# Exploring a minibinder interface with a DUF2478 protein

The target was the DUF2478 domain-containing protein from Novosphingobium colocasiae.

Target sequence: MLSGQLPLAVVSGDDPRAVQGCLAAFVAAQGTRSRIAGVIEIFDDAAAEPHKAVSLRSLTRGEDFTLFEARGCAASGCNLLPAAVVQAGLTVCDDIAQGCDLVVLSKFGKLEAESGSGLVPAFAAALDAGLPVLTSVSSRYWPQWERFAAPLFMKVACDDAAIGGWWDSWAAARATG

Starting minibinder: MPDLLEMSKEEFDKYIESFREEIRTGDPKEQRPVLIRLRALRKFYKKAYPDASESEKERIEEILRALDELIEEFRRKR

Backbone model:
């Protein structure tokens, strides 16, 4: 029927660290064969509460955006720094404008679902440019994800073969086009 | 959600009307995600068009006209 080139692939998984690991492993496996823009979440194992020691790492710039203040996150809950996510997203938008083959966005989460902010501009820029996007979705916000992305996404298992299968369809289309 | 090409006419009309309902009743300031989805759908079907069969091309043209109209409706409501 239509080609199997859905622009959005969502990595499945209940463990956010494992999901981000899958994204990182796929990016590393691409090496220099593909120009990849985006961000992934990096976890600091020294943090007492692992979700409070999360930062975003730019895949092109080698810089990290601190998502939570270490001291602010110690008290009573996740004190997300929304500006850091927004700035990371704008950096990805600039990278997309300079040219890339694939966009990897760490997740569609609270800022994206509740505010339409965070990484949403990067999602929009990638889609407007006709670029494939590999991402994840916080399960709590799945209904908002469906409103945002259906029917333009598919779920892929958290492993290199599943993600590679989706990416291979894009790589083949790129070679012929 | 099913491929728009595989929808019956009734299903397609209902799907398009759901977007009009969101335009009519939604908060204009929070409608950006809907517009992003409409533009992404349009780009997806524009990209699929050259390789489609002749019967699929006719359906894609209908889909693209409906999406273009919806995008214009968002613009006029601004």
């Amino acid at each position: 029927m239509l080609s199997g080139q859905l622009p959005l692939a969502v990595v499945s998984g209940d463990d956010p660290r494992a999901v981000q690991g899958c994204l990182a492993a796929f990016v590393a496996a691409q090496g220099t064969r593909s120009r990849i823009a985006g961000v992934i979440e990096i976890f600091d194992d020294a943090a007492a509460e692992p979700h409070k020691a999360v930062s975003l790492r730019s895949l092109t710039r080698g810089e990290d955006f601190t998502l939570f203040e270490a001291r602010g996150c110690a008290a009573s809950g996740c004190n997300l720094l929304p500006a850091a996510v927004v700035q990371a997203g704008l950096t990805v938008c600039d990278d997309i404008a300079q040219g890339c083959d694939l966009v990897v966005l760490s997740k569609f989460g609270k800022l994206e679902a509740e505010s339409g902010s965070g990484l949403v501009p990067a999602f929009a820029a990638a889609l407007d440019a006709g670029l494939p996007v590999l991402t994840s979705v916080s399960s709590r916000y799945w209904p908002q994800w469906e409103r945002f992305a259906a029917p333009l996404f598919m779920k892929v298992a958290c492993d290199d073969a599943a993600i590679g299968g989706w990416w291979d369809s894009w790589a083949a289309a790129r070679a012929t086009g | 959600m099913p491929d728009l090409l595989e929808m019956s006419k009734e299903e397609f009309d209902k799907y398009i009307e759901s977007f009009r309902e969101e335009i009519r009743t939604g908060d204009p300031k929070e409608q950006r995600p809907v517009l992003i989805r409409l533009r992404a759908l349009r780009k997806f079907y524009k990209k699929a068009y050259p390789d489609a069969s002749e019967s699929e091309k006719e359906r894609i043209e209908e889909i693209l006209r409906a999406l273009d109209e919806l995008i214009e409706e968002f613009r006029r409501k601004r």

Every structure and effect described here comes from a computed prediction, not from measurement.

## Helix 2 and the binder's N-terminal loop

The first mutant combined I36F and K47H, both on the binder's second helix, and it ranked lower than the starting design. I36 had rested against target A124 and F148, while K47 only grazed target Q5, G130 and W170. With rings replacing both side chains, the binder could not be placed reliably, and the pair alone could not show which mutation was responsible.

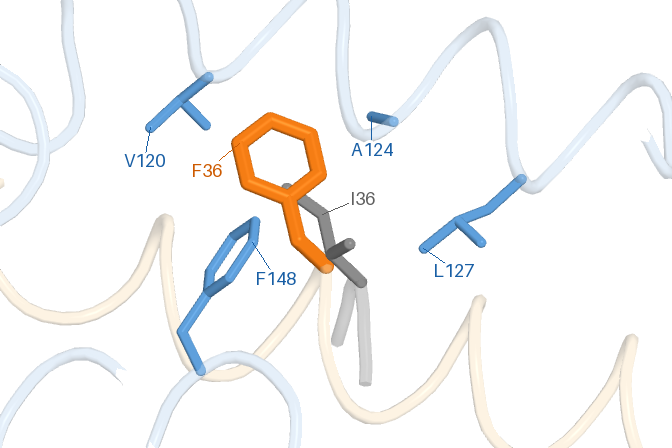
I36F near target V120, A124, L127 and F148, with the old side chain in gray, the new one in orange and target residues in blue. Each close-up shows one of several predicted models, with close polar atoms joined by dashes; the discussion ignores those that don't recur across predictions.

K47H on its own was disfavored by the calculation. Histidine is shorter and stiffer than lysine and usually uncharged, so reach or charge may have mattered near target Q5, G130 and W170. Still, lysine's faint contacts there explained little, and the mutant gave no dependable structure to inspect.

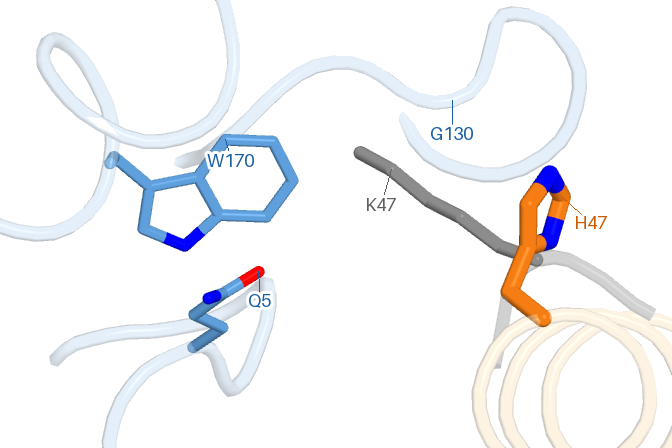
Binder mutation K47H beside target Q5, G130 and W170.

Pairing L5K in the binder's N-terminal loop with E56M in helix 3 was predicted to destabilize the complex. L5 had made a hydrophobic contact with target L2, whereas E56 merely brushed target M1 and L2. No clear binding arrangement emerged. Putting a charge beside a leucine was a plausible cost, though it could not be separated from the helix 3 change.

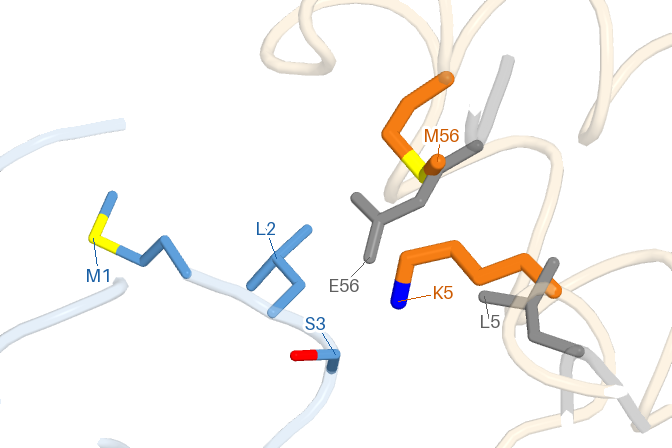
Binder mutations L5K and E56M with target M1, L2 and S3.

Next came I36F alone, which ranked lower than the starting design. Isoleucine's contacts with target A124 and F148 gave way to an uncertain placement of the whole binder. Both side chains are hydrophobic, so the difficulty probably lay in fitting a larger, flatter group into the interface as it then stood.

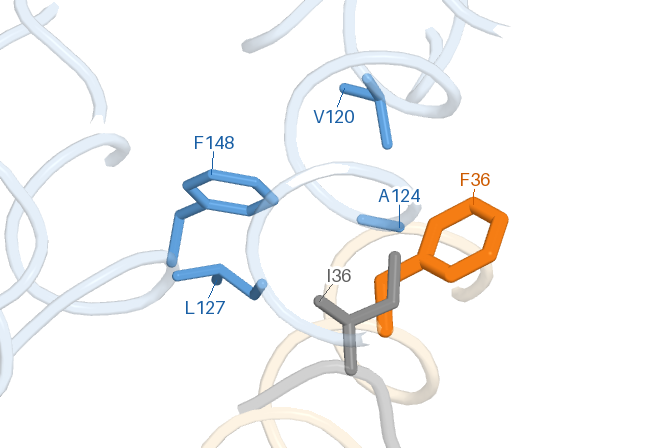
Binder mutation I36F among target V120, A124, L127 and F148.

The loop mutation L5V left the ranking essentially unchanged and was not kept. Valine, one carbon smaller, gave up leucine's contact with target L2 and found no consistent replacement. That contact therefore looked dispensable, suggesting that the earlier L5K and E56M mutant had suffered from something beyond its loss.

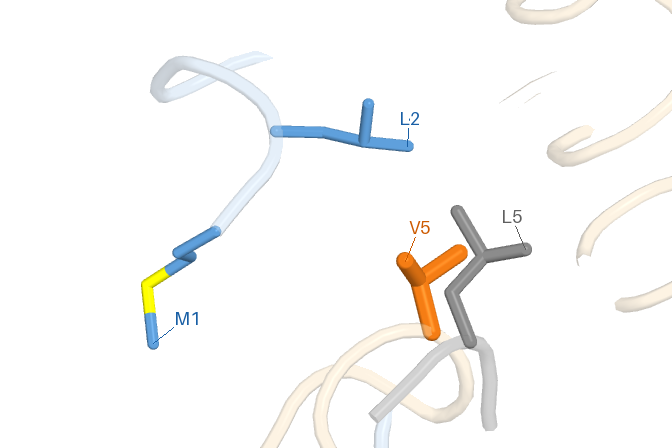
Binder mutation L5V next to target M1 and L2.

## The helix face spanning target D128 and F148

The calculation disfavored K43N, on helix 2. K43 had lain against target D128 and G130 and donated a hydrogen bond to the D128 backbone. Asparagine can also form hydrogen bonds, but it has less reach and much less hydrocarbon surface. Either difference might have mattered, and without a trustworthy model of the mutant complex they could not be told apart.

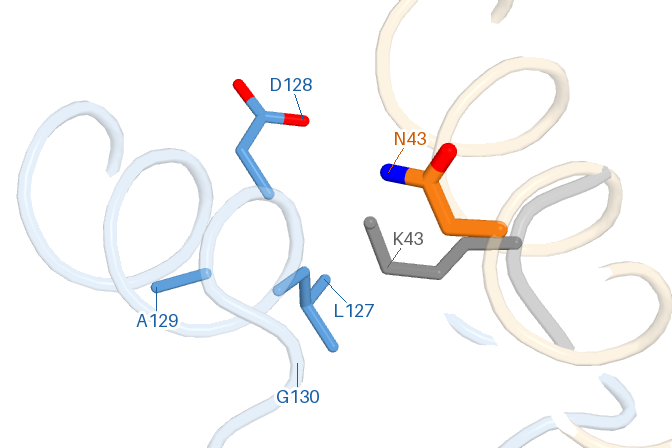
Binder mutation K43N alongside target L127, D128, A129 and G130.

A mutant carrying R37Q and F44M, both on helix 2, ranked lower. R37 had hydrogen-bonded to the backbone of target R147 and leaned on R147 and F148, while F44 sat among target L2, L6, P7 and L152. The mutant found no convincing position. Shortening the arginine or removing the aromatic ring could each have disturbed a useful contact.

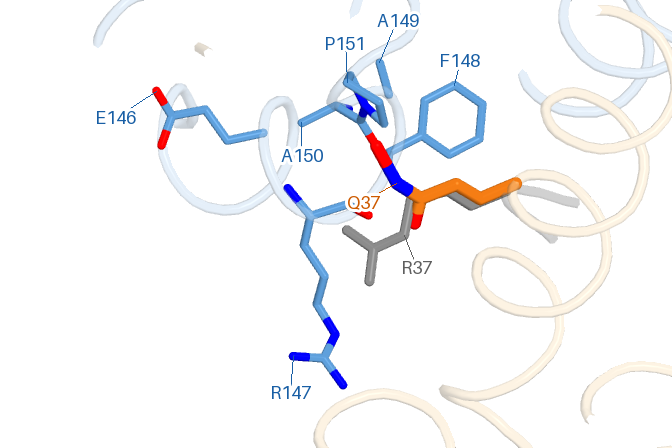
Binder mutation R37Q by the target stretch from E146 to P151.

M1S at the binder's N terminus, together with K43V on helix 2, was predicted to stabilize the complex greatly, and this mutant became the working design. Binder M1 had touched target A150 and P151, and serine kept only P151. V43 stayed against target D128 but lost lysine's backbone hydrogen bond and its contact with G130.

Meanwhile binder R39, one helical turn from V43, gained a salt bridge with target D128. A compact nonpolar side chain may have let the helix settle where arginine could reach that carboxylate, a benefit the polar asparagine apparently had not offered. The two mutations arrived together, however, so the credit belonged to the pair.

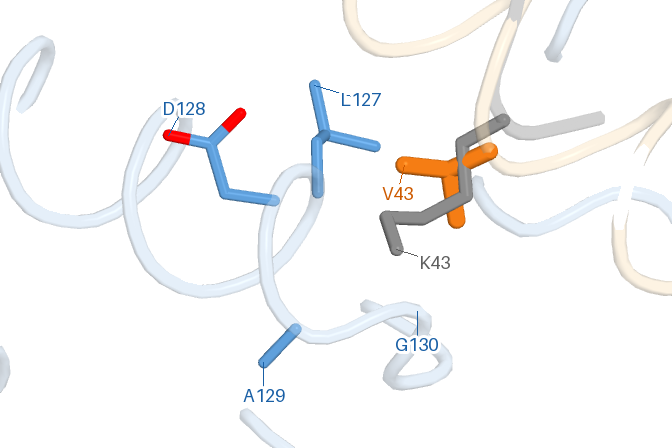
Binder mutation K43V with target L127, D128, A129 and G130.

E6M in the loop and Y45V on helix 2 together ranked below the new working design. E6 had skimmed target M1, and its replacement held no regular contact. Y45 had no lasting partner in the working design, whereas V45 reached target L2. Elsewhere, binder P2 and Y15 met target P151, and binder K29 hydrogen-bonded to the backbone of target E114. But binder F44 lost target L6 and L152, a loss of hydrophobic packing that may have outweighed those scattered gains.

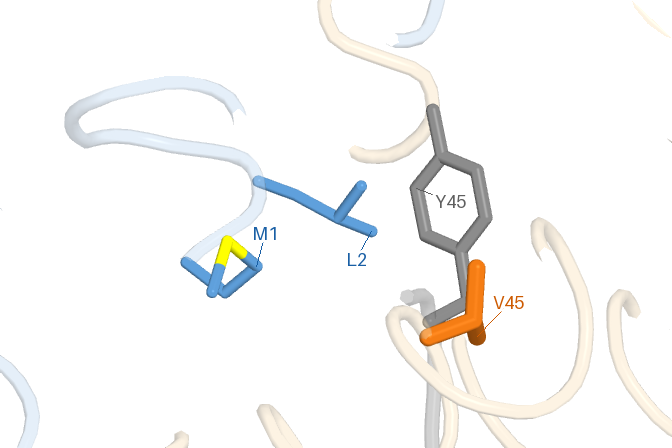
Binder mutation Y45V near target M1 and L2.

The combination of S1W and R39N was strongly disfavored by the calculation, and no reliable complex emerged. S1 had touched target P151, and R39 had supplied the salt bridge to target D128. A short, neutral asparagine cannot replace that charge pair, which offered a likely explanation, although the bulky tryptophan at the terminus could also have contributed.

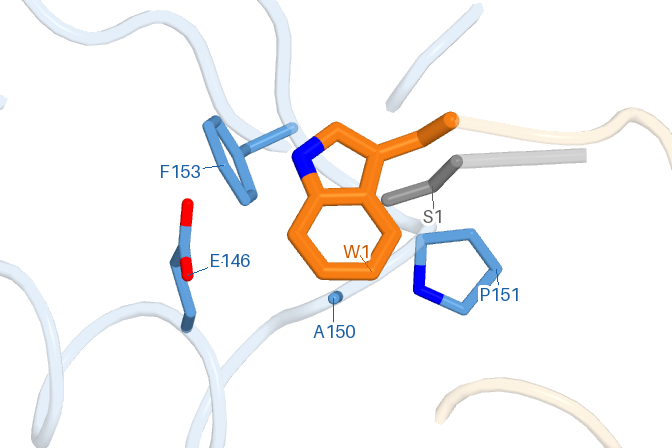
Binder mutation S1W with target E146, A150, P151 and F153.

With R37V and V43I on helix 2, the design ranked far lower. Valine has no side-chain donor to replace R37's hydrogen bond to the backbone of target R147, and less length to lay against R147 and F148. Isoleucine added bulk where V43 met target D128. The binder's placement became uncertain, and either mutation could have been the cause.

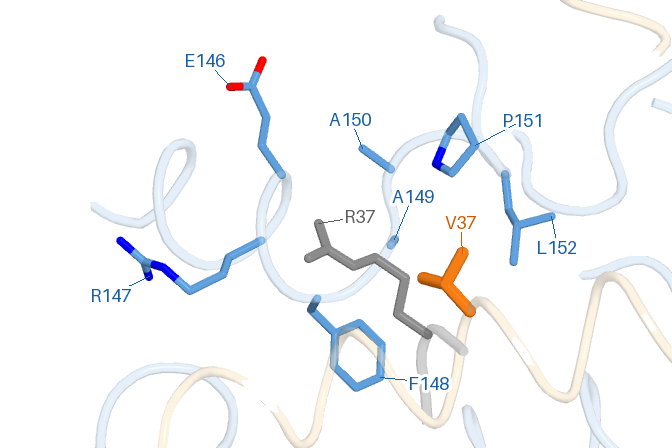
Binder mutation R37V facing the target stretch from E146 to L152.

Another helix 2 pair, K29N and V43H, was predicted to destabilize the complex severely. K29 had no persistent target contact, while V43 sat directly against target D128. Suspicion therefore fell more on the larger, polar histidine, but there was neither a credible bound structure nor a single mutant to confirm it.

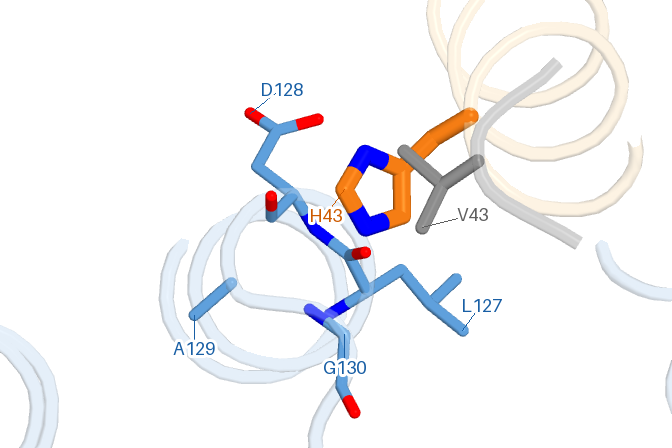
Binder mutation V43H beside target L127, D128, A129 and G130.

R32F and A40L, also on helix 2, ranked about level with the working design and were not carried forward. R32 had scarcely reached target G116, whereas phenylalanine contacted G116, V120 and F148. A40 had touched only target L127, and leucine added P7, L8, A149 and L152.

The binder also shifted. Its R39 settled against target A124, L127 and D128, but its E22 lost a salt bridge with target R147, its L41 left target P151, and its F44 left target P7. The larger side chains seemed to have traded existing interactions for new ones, with no net benefit.

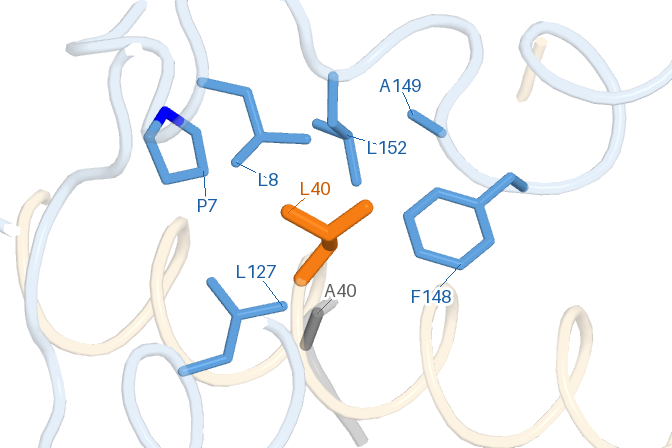
Binder mutation A40L among target P7, L8, L127, F148, A149 and L152.

## The edges of the interface

At the binder's N terminus, S1K was disfavored by the calculation. Serine had rested on target P151, and lysine hardly reached it. A long, charged side chain has little to pair with on a proline. A preference for something small here would also fit the methionine and tryptophan results, though both of those involved a second mutation.

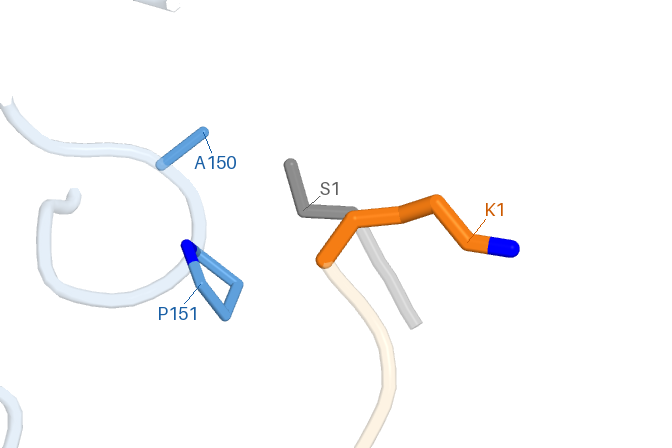
Binder mutation S1K next to target A150 and P151.

Introducing A48F and D51N at the far end of helix 2 lowered the ranking. Phenylalanine turned alanine's glancing contact with target L2 into fuller packing, and N51 just reached target G177, where D51 had had no stable partner. These contacts did not explain the decline. Both lay at the target's chain ends, which are often mobile and may offer little reward for added packing.

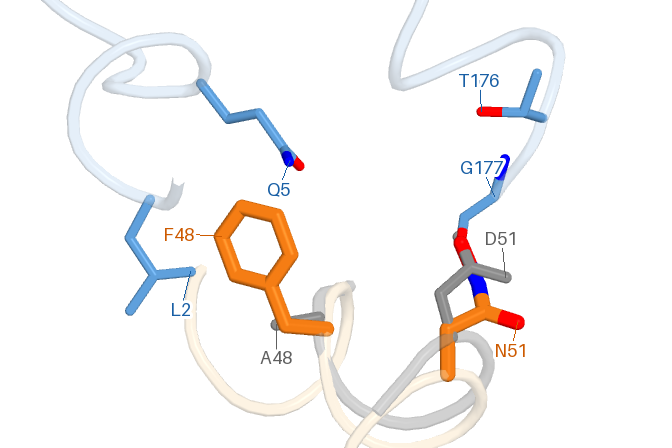
Binder mutations A48F and D51N with target L2, Q5, T176 and G177.

## The hydrophobic patch around target L127 and F148

I36F, made this time in the working design containing S1 and V43, was predicted to stabilize the complex and was kept. Isoleucine had contacted target A124 and F148. The phenylalanine ring instead nestled among F123, L127, W145, F148 and A149, a hydrophobic pocket whose aromatic lining suits such a side chain.

Nearby, binder R32 gained contact with target F148, and binder P33 with target R147. Binder R37 exchanged its packing on F148 for a hydrogen bond between their backbones. Binder E22 lost its salt bridge to R147, and binder L41 no longer touched target P151.

The same mutation had been disfavored in the starting design, and only M1S and K43V distinguished the two backgrounds. That pair may have seated the helix so that the ring could enter the pocket.

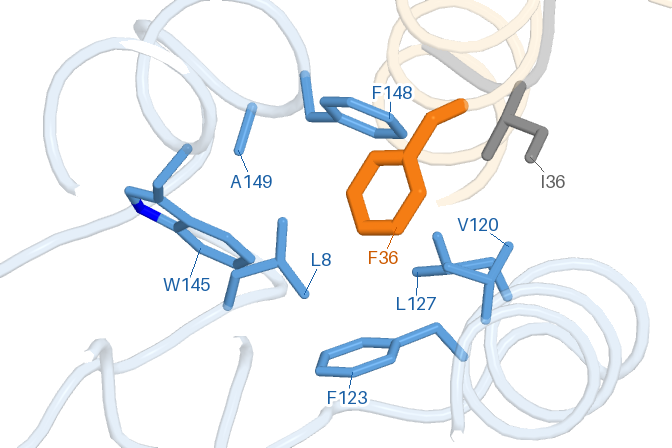
Binder mutation I36F among target L8, V120, F123, L127, W145, F148 and A149.

Combining the reversal F36I with V43A ranked far lower and left the binder without a well-defined position. It removed the ring from the pocket and trimmed V43, which by then lay against target P7, L127, G130 and W170. Isoleucine at 36 had previously supported a clear interface alongside V43, so the loss of valine's two methyl groups probably added to the damage.

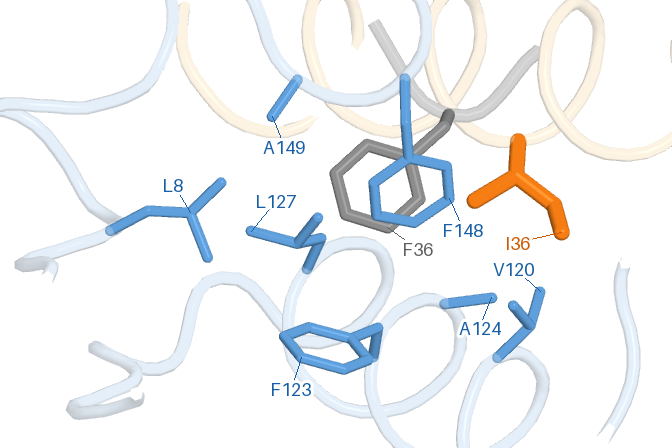
Binder mutation F36I with target L8, V120, F123, A124, L127, F148 and A149.

## The interface as a whole

The best design carried M1S, I36F and K43V. It ranked far higher than the start, and its interface was predicted with confidence.

Final sequence: SPDLLEMSKEEFDKYIESFREEIRTGDPKEQRPVLFRLRALRVFYKKAYPDASESEKERIEEILRALDELIEEFRRKR

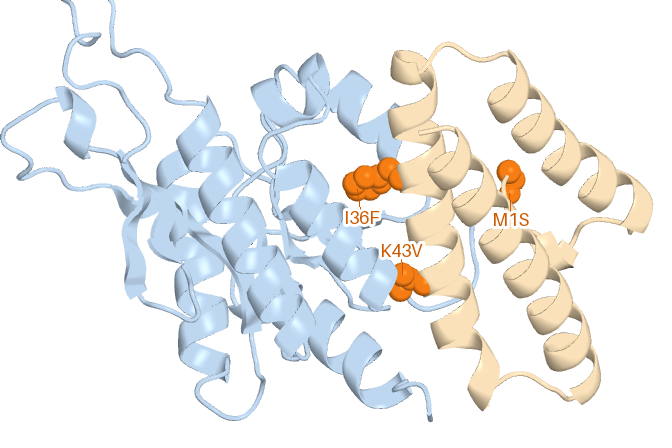
The final complex, with the target in pale blue, the binder in pale orange and side chains that differ from the start as orange spheres.

Against this target, the predictions favored a helix with a hydrophobic stripe of well-matched side chains. Binder F36 filled the pocket lined by target F123, W145 and F148, though the ring was favored only once S1 and V43 were present. Binder A40 was sufficient over target L127 and L152, with binder L41 also touching L152. Position 43 did best with a compact, branched valine, and binder F44 covered the target's N-terminal loop from L2 to P7, along with L152.

Long, charged side chains flanked that stripe in the favored model. Binder R39 and R42 formed salt bridges with target D128, and binder E30 paired with target R147. Binder R32, R37 and K47 hydrogen-bonded to the target backbone at S115, R147 and W170, respectively. Of these flanking residues, only K47 was tested alone.

The predictions argued against histidine at binder position 47, asparagine at 43 and lysine in place of the small serine at 1. Paired mutations also cautioned, less directly, against shortening R37 or R39, removing the F44 ring, or changing the size of V43. Extra bulk at positions 32, 40 and 48 added contacts without improving the mutants that carried it. What the calculation favored was a close hydrophobic fit around target L127 and F148, with arginine in reach of target D128.